Nanobody mutants against a DUF1330 domain-containing protein

The target is a DUF1330 domain-containing protein from Roseobacteraceae.

Target sequence: MTAFVIFQEDIHDPIAFETYKNMSPASIKKYGGQFVVRGGQIDVLEGDFAHERVVVIAFPDRSAAHGWYNSVDYAEAKDLRKSISSGAAIVVATLS

Starting nanobody sequence: EVQLVESGGGLVQAGGSLRLSCVASGIILSPYRLAWYRQPPGNERDWVATIGKSYRSYADSVKGRFTVSRDNAKNTLYLQMNSLEPEDTATYYCWDSLFDIWGQGTLVTVSS

Structure prediction before any mutation:
């Protein structure tokens, strides 16, 4: 069943992060991923949400999401992202 | 006219301090991300510091010595540079992420 990869990010080097944004789509597409949210405006409805950027990527299933995240195809982009930003990344399943 | 203007650069001896200012006109500085970059002579532009909505971050080479801040009432971004080293010699640029605009730069020269 469809799974979502959700990133919550703070960007350290914004110019280098644009390079990451240009690198990442190819591997996402290769594993059947599609952007649902890519850094859209965040309105906090309640609580403290500290991160400035949210990305949501839909994958065909959890296996595809994990396969992409751990792939050699994503590795260079992943290393860049982690060196110039901080935050969290999770995989969430849809309703069964 | 939309502009970012850096100032406060100059010649300083190693161990000294400078405070750079970046004043915006024609826009309100972004509430999310503002950054300082520097270009050493003959080199590529390097990231120095970022101030976001709820965080500040620094390149490893300047941590503990540089502090980024902003004053929204004055529409100004600051970079306080302490314990300057010759390796900090560069033209310093401010950058606004929302409008994707740069200032013209201010030269900092640190003599040994």
């Amino acid at each position: 069943m469809t799974a979502f990869v959700i990133f919550q990010e703070d960007i350290h080097d914004p110019i280098a992060f644009e390079t990451y944004k240009n690198m990442s789509p190819a591997s996402i597409k290769k594993y059947g991923g599609q952007f649902v949210v890519r850094g859209g405006q965040i309105d906090v409805l309640e609580g403290d949400f500290a991160h400035e950027r949210v990305v949501v990527i839909a994958f065909p299933d959890r296996s595809a999401a994990h396969g992409w995240y751990n792939s050699v195809d994503y590795a260079e982009a992943k290393d860049l992202r982690k060196s110039i930003s901080s935050g969290a990344a999770i995989v969430v399943a849809t309703l069964s | 006219e939309v502009q970012l203007v850096e100032s406060g650069g100059g010649l300083v001896q190693a161990g000294g301090s400078l405070r750079l200012s970046c004043v915006a006109s024609g826009i309100i500085l972004s509430p999310y991300r503002l950054a300082w970059y520097r270009q050493p002579p003959g080199n590529e532009r390097d990231w120095v510091a970022t101030i976001g909505k709820s965080y500040r971050s620094y390149a490893d080479s300047v941590k503990g010595r540089f502090t980024v801040s902003r004053d929204n009432a004055k529409n100004t971004l600051y970079l306080q540079m302490n314990s300057l080293e010759p390796e900090d010699t560069a033209t310093y640029y401010c950058w606004d992420s929302l409008f994707d605009i740069w200032g013209q730069g201010t030269l900092v020269t640190v003599s040994s």

All structures and binding changes described here come from a computational model's assessment of each variant, and none has been measured.

1. The first mutant, S54T+Y55R, adds a methyl group at one CDR2 position and exchanges the neighboring aromatic ring for a positive charge. The starting nanobody, which serves as the reference, cannot be placed reliably on the target, so the partners of S54 and Y55 are unknown. Predicted affinity is about the same. The mutant's placement is also uncertain, and neither swap is kept.

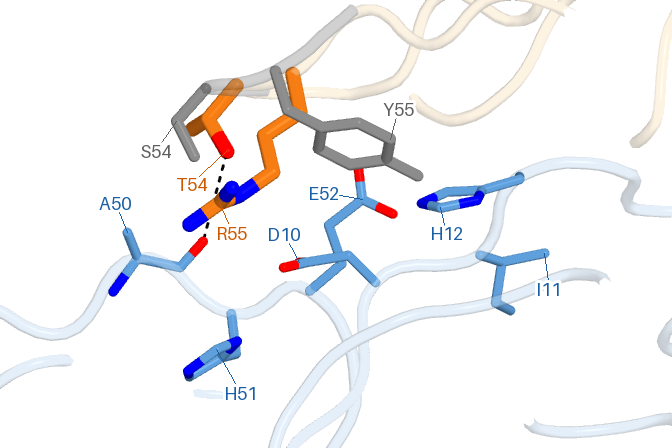
S54T+Y55R, with old side chains in gray, new ones in orange, and target residues D10, I11, H12, A50, H51 and E52 in blue. Throughout, dashed lines are the polar contacts of just the one model drawn; some don't hold up in repeat predictions, and the text doesn't count them.

2. S30G removes the side chain of a CDR1 serine that has no assignable contacts. The prediction hardly moves. Glycine allows the loop more freedom, but no dependable binding geometry emerges, and the reference keeps S30.

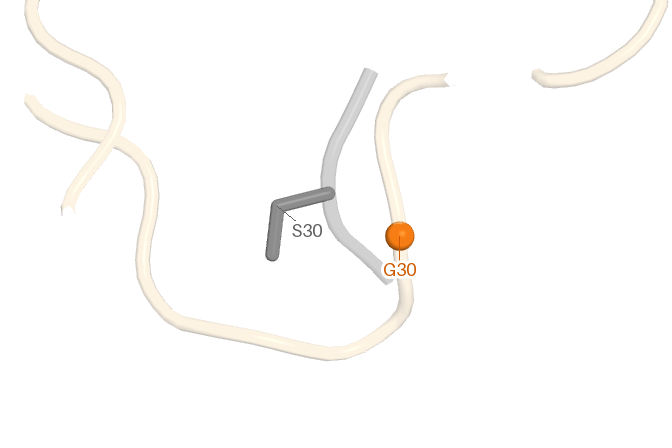
S30G, with no target residue near enough to be drawn.

3. In CDR2, T50L replaces a small hydroxyl-bearing residue, whose partners are undefined, with a larger hydrophobic one. The swap is computed to be unfavorable and is dropped. Either the lost hydroxyl or the added bulk could be responsible, but the modelled complex is too uncertain to tell.

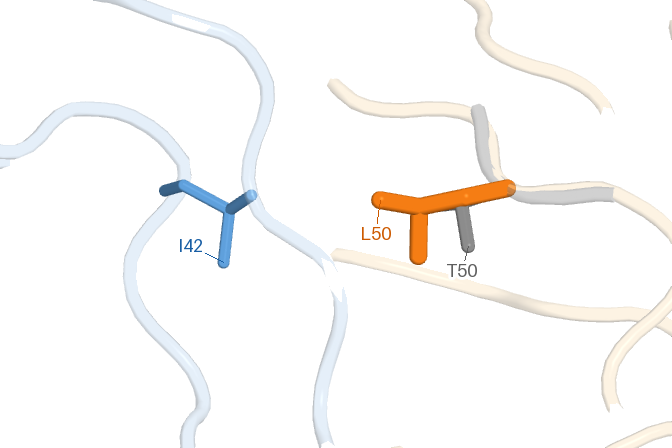
T50L and target I42, with the old binder superposed on the new pose.

4. G52K+W95M puts a long cationic side chain on a CDR2 glycine and trades a CDR3 tryptophan for flexible methionine. Neither original residue has established contacts. The mutant comes out behind in the prediction and is set aside. It has no reliable placement either, and the cost cannot be divided between the swaps.

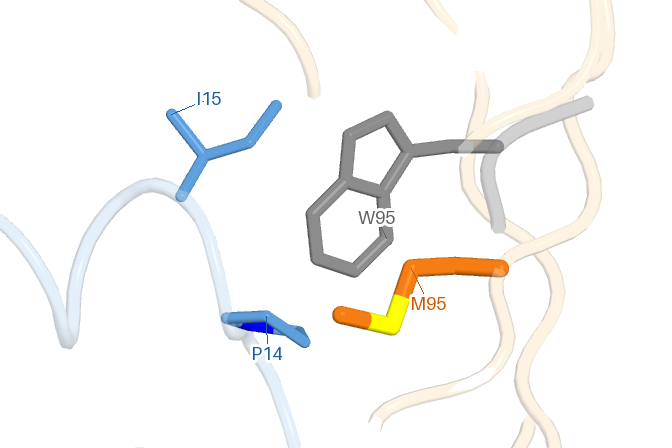
The W95M swap with target P14 and I15.

5. S54V+S57G changes two CDR2 serines, both without known partners, to a branched hydrophobic residue and a glycine. Predicted affinity is lower, so both serines stay. There are no trustworthy contacts to explain the decline.

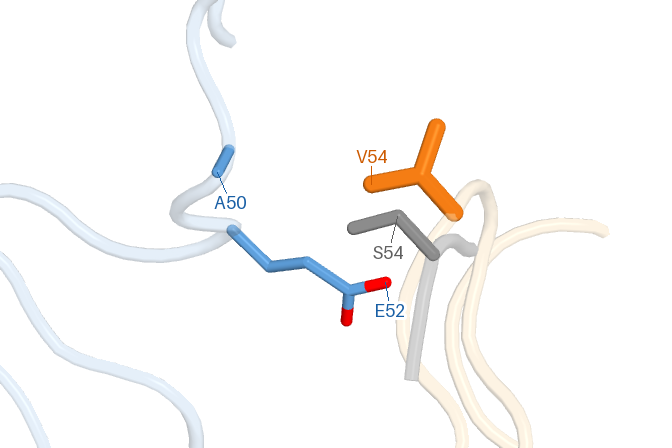
The S54V swap with target A50 and E52.

6. S54L+S57G alters the same two serines, this time with leucine at position 54. The pair is computed to be unfavorable and is discarded, with the binding geometry still unresolved. The shared glycine may loosen the backbone in both mutants, although a hydrophobic residue at position 54 could equally be the cause.

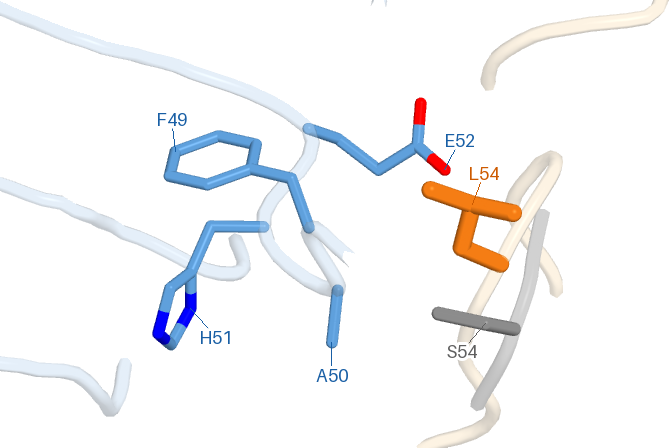
The S54L swap with target F49, A50, H51 and E52.

7. L98S makes a hydrophobic CDR3 residue of unknown role small and polar. The mutant is roughly level with the reference in the prediction. It still does not settle convincingly on the target, and L98 is retained.

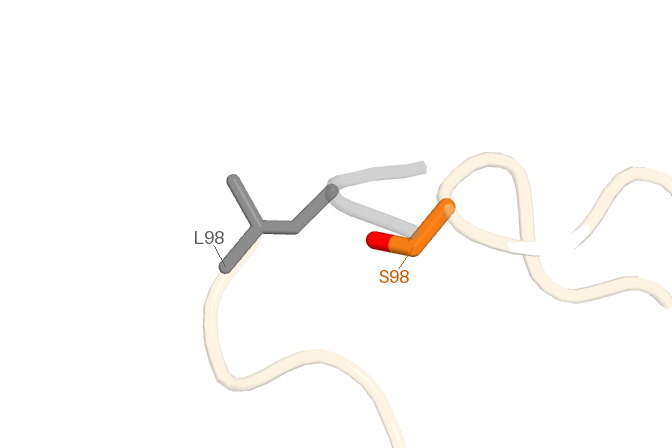
L98S, with no target residue within drawing distance.

8. T50I keeps the branched shape of the CDR2 threonine, whose contacts remain undefined, but replaces its hydroxyl with an ethyl group. Predicted affinity falls, and the swap is rejected. No firm contacts can be assigned, but the similar result with leucine suggests that this position prefers a smaller or hydrogen-bonding side chain.

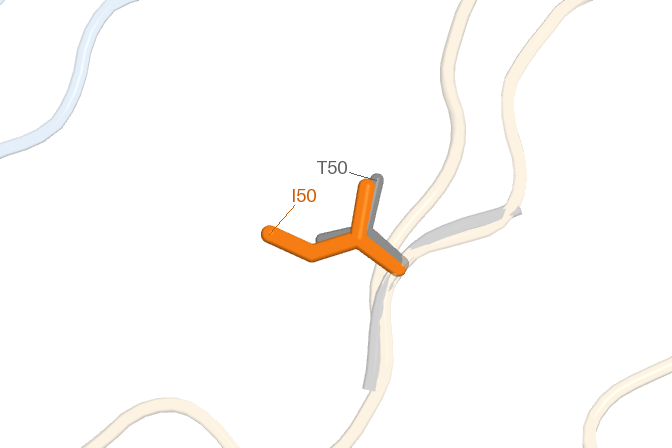
T50I, with the old binder superposed on the new pose and no target residue close enough to show.

9. R33Y exchanges a positively charged CDR1 residue, so far without identifiable partners, for a neutral aromatic one. Computed binding is essentially unchanged, and R33 stays. Because neither complex is well defined, the tie says little about what this position would need in a formed interface.

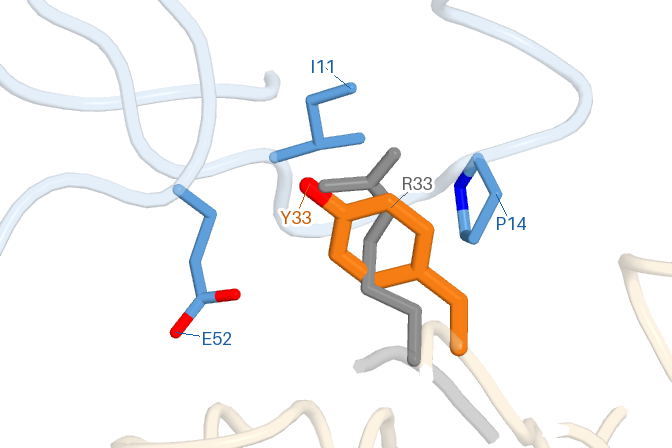
R33Y with target I11, P14 and E52.

10. S57A removes only the hydroxyl from a CDR2 serine that has no defined contacts. The modelled interface improves, and this mutant becomes the reference. The nanobody now takes up a credible position on the target, with A57 resting against target H12. A methyl group plausibly suits the histidine ring better than a hydroxyl that must shed water to approach it. Glycine, present in mutants 5 and 6 alongside other swaps, would offer no such packing surface.

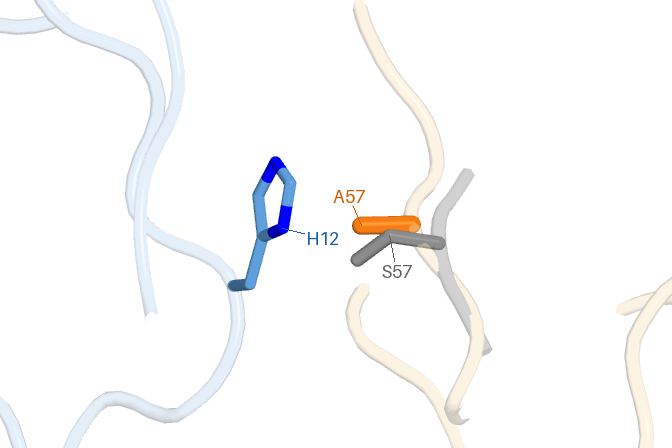
S57A with target H12.

11. K53R+S54R places two adjacent arginines in CDR2. In the reference, the backbone of K53 forms a hydrogen bond with target E52, and S54 forms one with the backbone of target A50. Predicted affinity is higher, and both swaps are carried forward. R53 preserves the backbone bond and also packs against target E52, whereas R54 gives up the serine's bond and only grazes target V44, D48, F49, A50 and E52. The added packing may help, as may extra positive charge near two acidic residues, but the contributions are not separated.

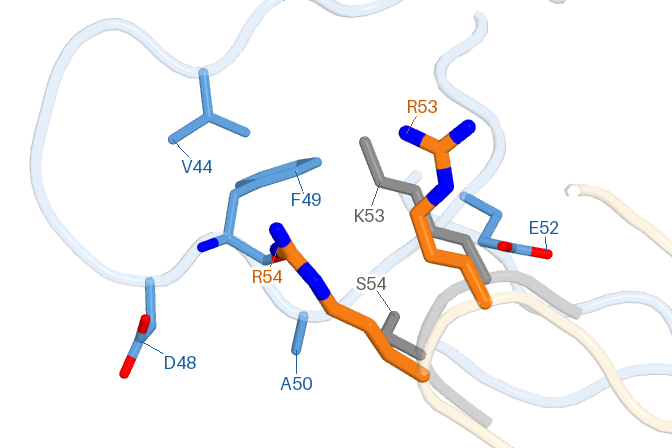
K53R+S54R with target V44, D48, F49, A50 and E52.

12. L98S is tried again, now in a reference with a defined interface, where L98 makes no persistent contact with the target. Predicted affinity stays about where it was, and the swap is not adopted. S98 finds no partner either, consistent with a position outside the binding surface. Elsewhere, binder R53 stops packing against target E52, without evident cost.

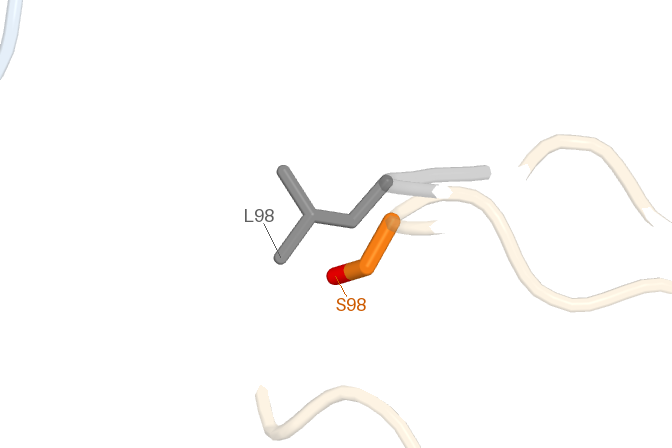
L98S, with no target residue lying close enough to appear.

13. S97D+F99A introduces a carboxylate into CDR3 and removes an aromatic ring two residues along. Neither original side chain engages the target consistently. The mutant comes out ahead in the prediction and becomes the reference. D97 lies against target P14, while A99 has no stable partner. Other binder residues also gain contacts: Y32 packs against target E52, T50 against target H12, and R54 forms a salt bridge with target D48. The altered loop may let the whole nanobody seat more closely, though neither swap can be credited alone.

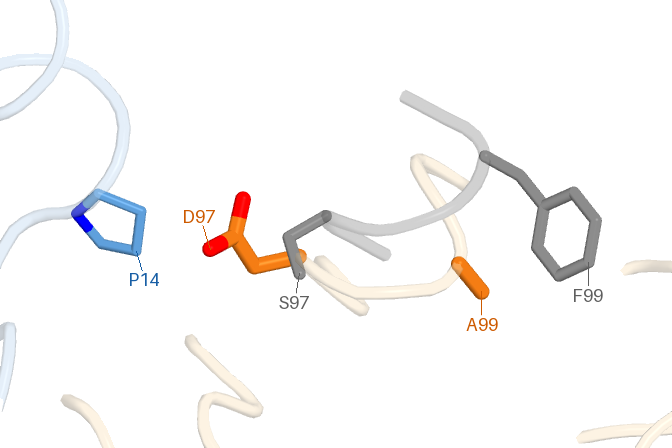
S97D+F99A with target P14.

14. R33F+D97R removes a positive charge from CDR1 and reverses a charge in CDR3. In the reference, R33 packs against target I11 and forms a salt bridge with target E52, while D97 touches target P14. The modelled interface deteriorates sharply, and the mutant is discarded. The nanobody can no longer be positioned with confidence. Phenylalanine cannot supply the salt bridge, which is a likely cause, but a bulky arginine at position 97 may add to the damage.

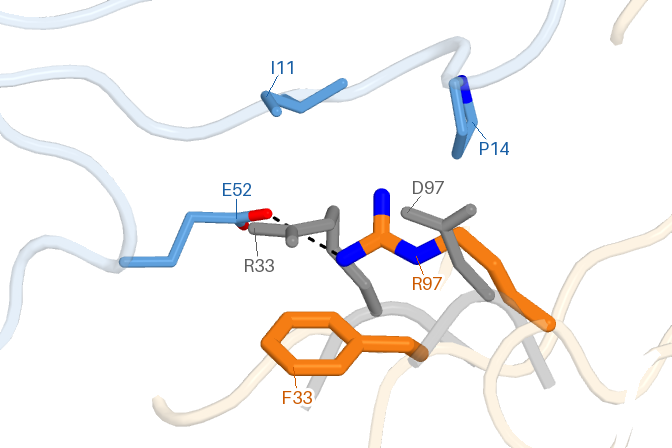
R33F+D97R with target I11, P14 and E52.

15. R33W changes only the arginine that lies against target I11 and pairs with target E52. Predicted affinity is much lower, so R33 is kept. W33 packs against both target residues but offers no countercharge. Binder A35 gains contact with target P14, and R54 gains a backbone hydrogen bond to target E52 while losing its salt bridge to target D48. Binder Y32 and T50 also lose their packing. Covering the same surface thus appears to be no substitute for the charge pair.

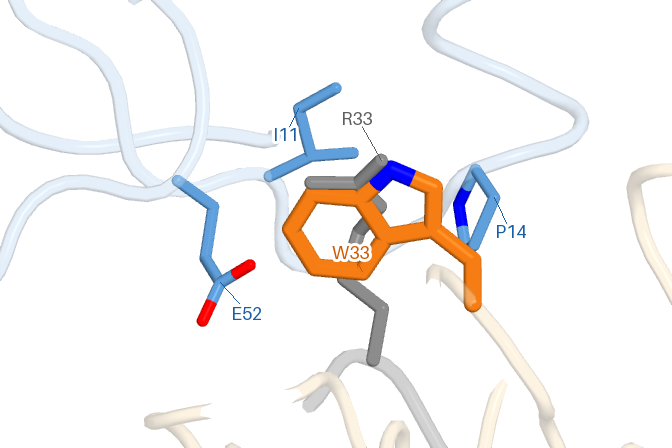
R33W with target I11, P14 and E52.

16. Y32K replaces the CDR1 tyrosine that packs against target E52 with lysine. The prediction shows no clear difference, and the reference stands. Despite its charge, K32 merely brushes target G39 and E52. Binder A35 gains packing against target P14, while the packing of T50 and D97 and the R54 salt bridge are lost. The tie suggests that these contacts and the tyrosine ring are less critical than R33.

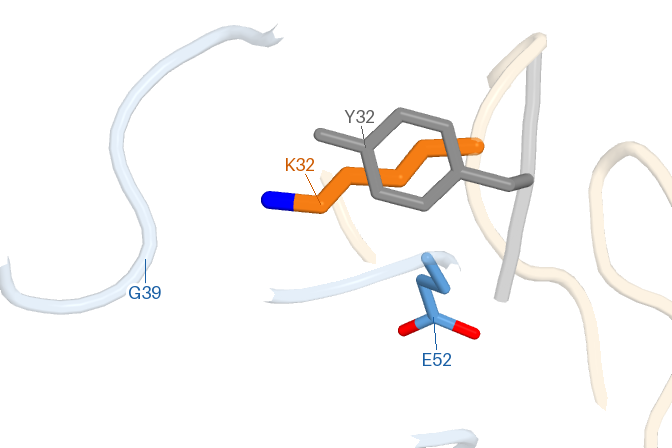
Y32K with target G39 and E52, the old binder being overlaid on the new pose.

17. R33H+D97M substitutes histidine for the arginine that engages target I11 and E52, and methionine for the aspartate beside target P14. The combination is computed to be strongly unfavorable and is not retained. H33 and M97 still pack against target I11 and P14, respectively, but target E52 loses both its salt bridge and its hydrogen bond from binder Y55. Binder T50 also stops packing against target H12. Histidine is probably too short and too weakly charged to replace arginine, although a contribution from M97 cannot be excluded.

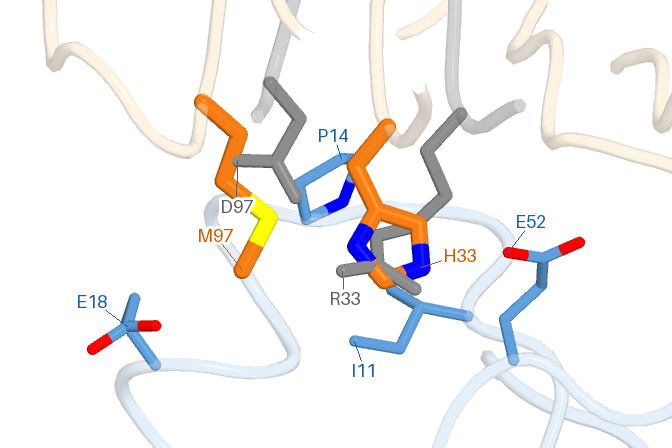
R33H+D97M with target I11, P14, E18 and E52.

18. R33F+A57Y puts aromatic rings in place of R33, the partner of target I11 and E52, and A57, which touches target H12. The mutant falls behind in the prediction and is dropped. F33 packs against both of the arginine's partners without a salt bridge, and Y57 spreads over target D10, I11 and H12. Binder T50 shifts its packing from target H12 to P14, which binder A35 also reaches. Binder R53 gains a hydrogen bond to the backbone of target E52, while binder Y32 and Y55 lose packing against target E52 and D10, respectively. The decline is smaller than in mutants 14, 15 and 17, so Y57 may partly offset the missing charge pair, but it is not tested alone.

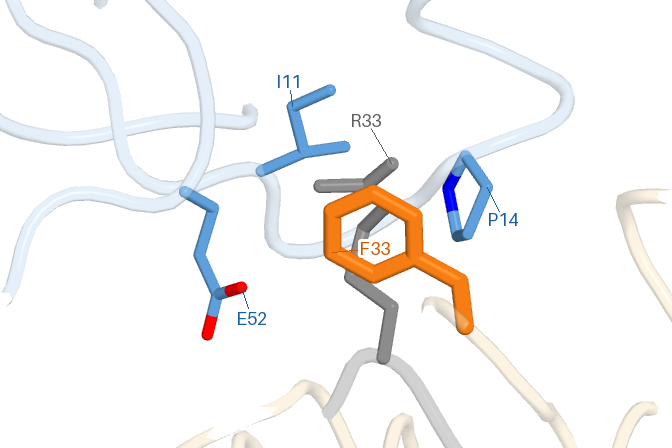
The R33F swap with target I11, P14 and E52.

19. D100K reverses the charge of a CDR3 residue that has no lasting contact with the target. The modelled interface improves, and the swap is kept. K100 forms a salt bridge with target E18, and binder A35 comes to rest against target P14. Lysine probably turns a repulsion from the glutamate into an attraction. The A35 contact is a weaker explanation, since it also appears in mutants that bring no predicted gain.

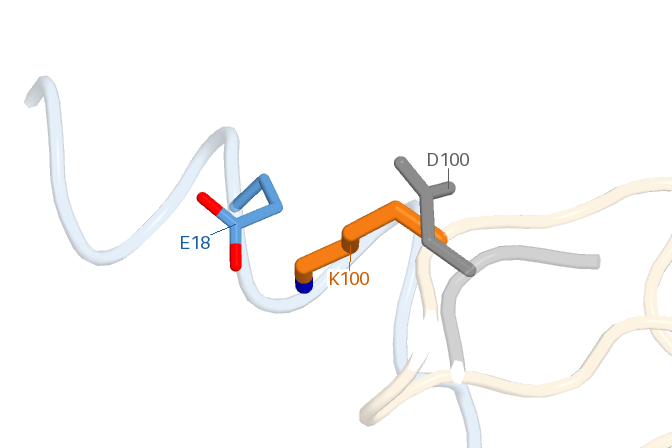
D100K with target E18.

The best design overall is mutant 19, which carries K53R+S54R+S57A+S97D+F99A+D100K. It comes out far ahead of the starting nanobody in the prediction, and its interface is modelled with confidence.

Final sequence: EVQLVESGGGLVQAGGSLRLSCVASGIILSPYRLAWYRQPPGNERDWVATIGRRYRAYADSVKGRFTVSRDNAKNTLYLQMNSLEPEDTATYYCWDDLAKIWGQGTLVTVSS

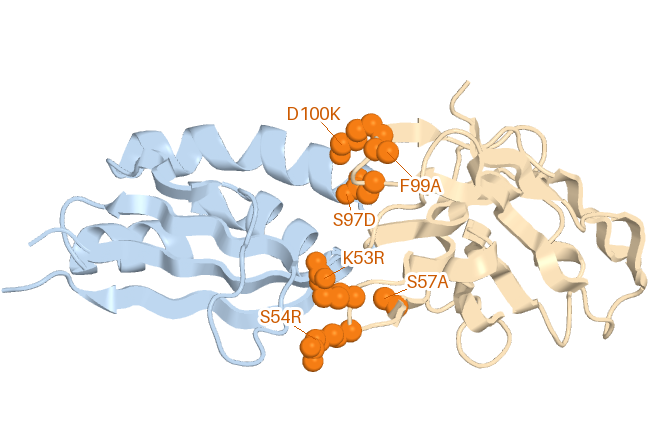
The whole final complex, with the target in pale blue, the binder in pale orange and the side chains that differ from the start as orange spheres.

The predictions favor a binder that packs closely along target residues D10 to I15 and meets the surrounding acidic residues with long, positive side chains. The clearest preference is for arginine at binder position 33, paired with target E52. Binder K100 pairs with target E18 and R54 with target D48, while binder Y32, R53 and Y55 add contacts around target E52. Placement of the charge appears to matter, since lysine at position 32 brings no predicted benefit.

Beside target H12, the model favors alanine at binder position 57 and threonine at 50, which hydrogen-bonds to the histidine's backbone. Binder A35, W95 and D97 pack around target P14. Aromatic residues cover much of the rest: Y55 lies on target D10 and I11, framework W47 on target H12 and D13, and framework Y37 on target D13 and I15, each also bonding to the target backbone. Binder W95 and W102 add packing against target I15. These aromatic roles rest on the modelled structure, as none is tested by a single swap.

The predictions argue most strongly against aromatic residues or histidine at position 33 once the interface has formed. More tentatively, because the evidence comes from poorly defined complexes, they disfavor leucine or isoleucine at position 50, glycine at 57 combined with a hydrophobic residue at 54, and the G52K+W95M pair.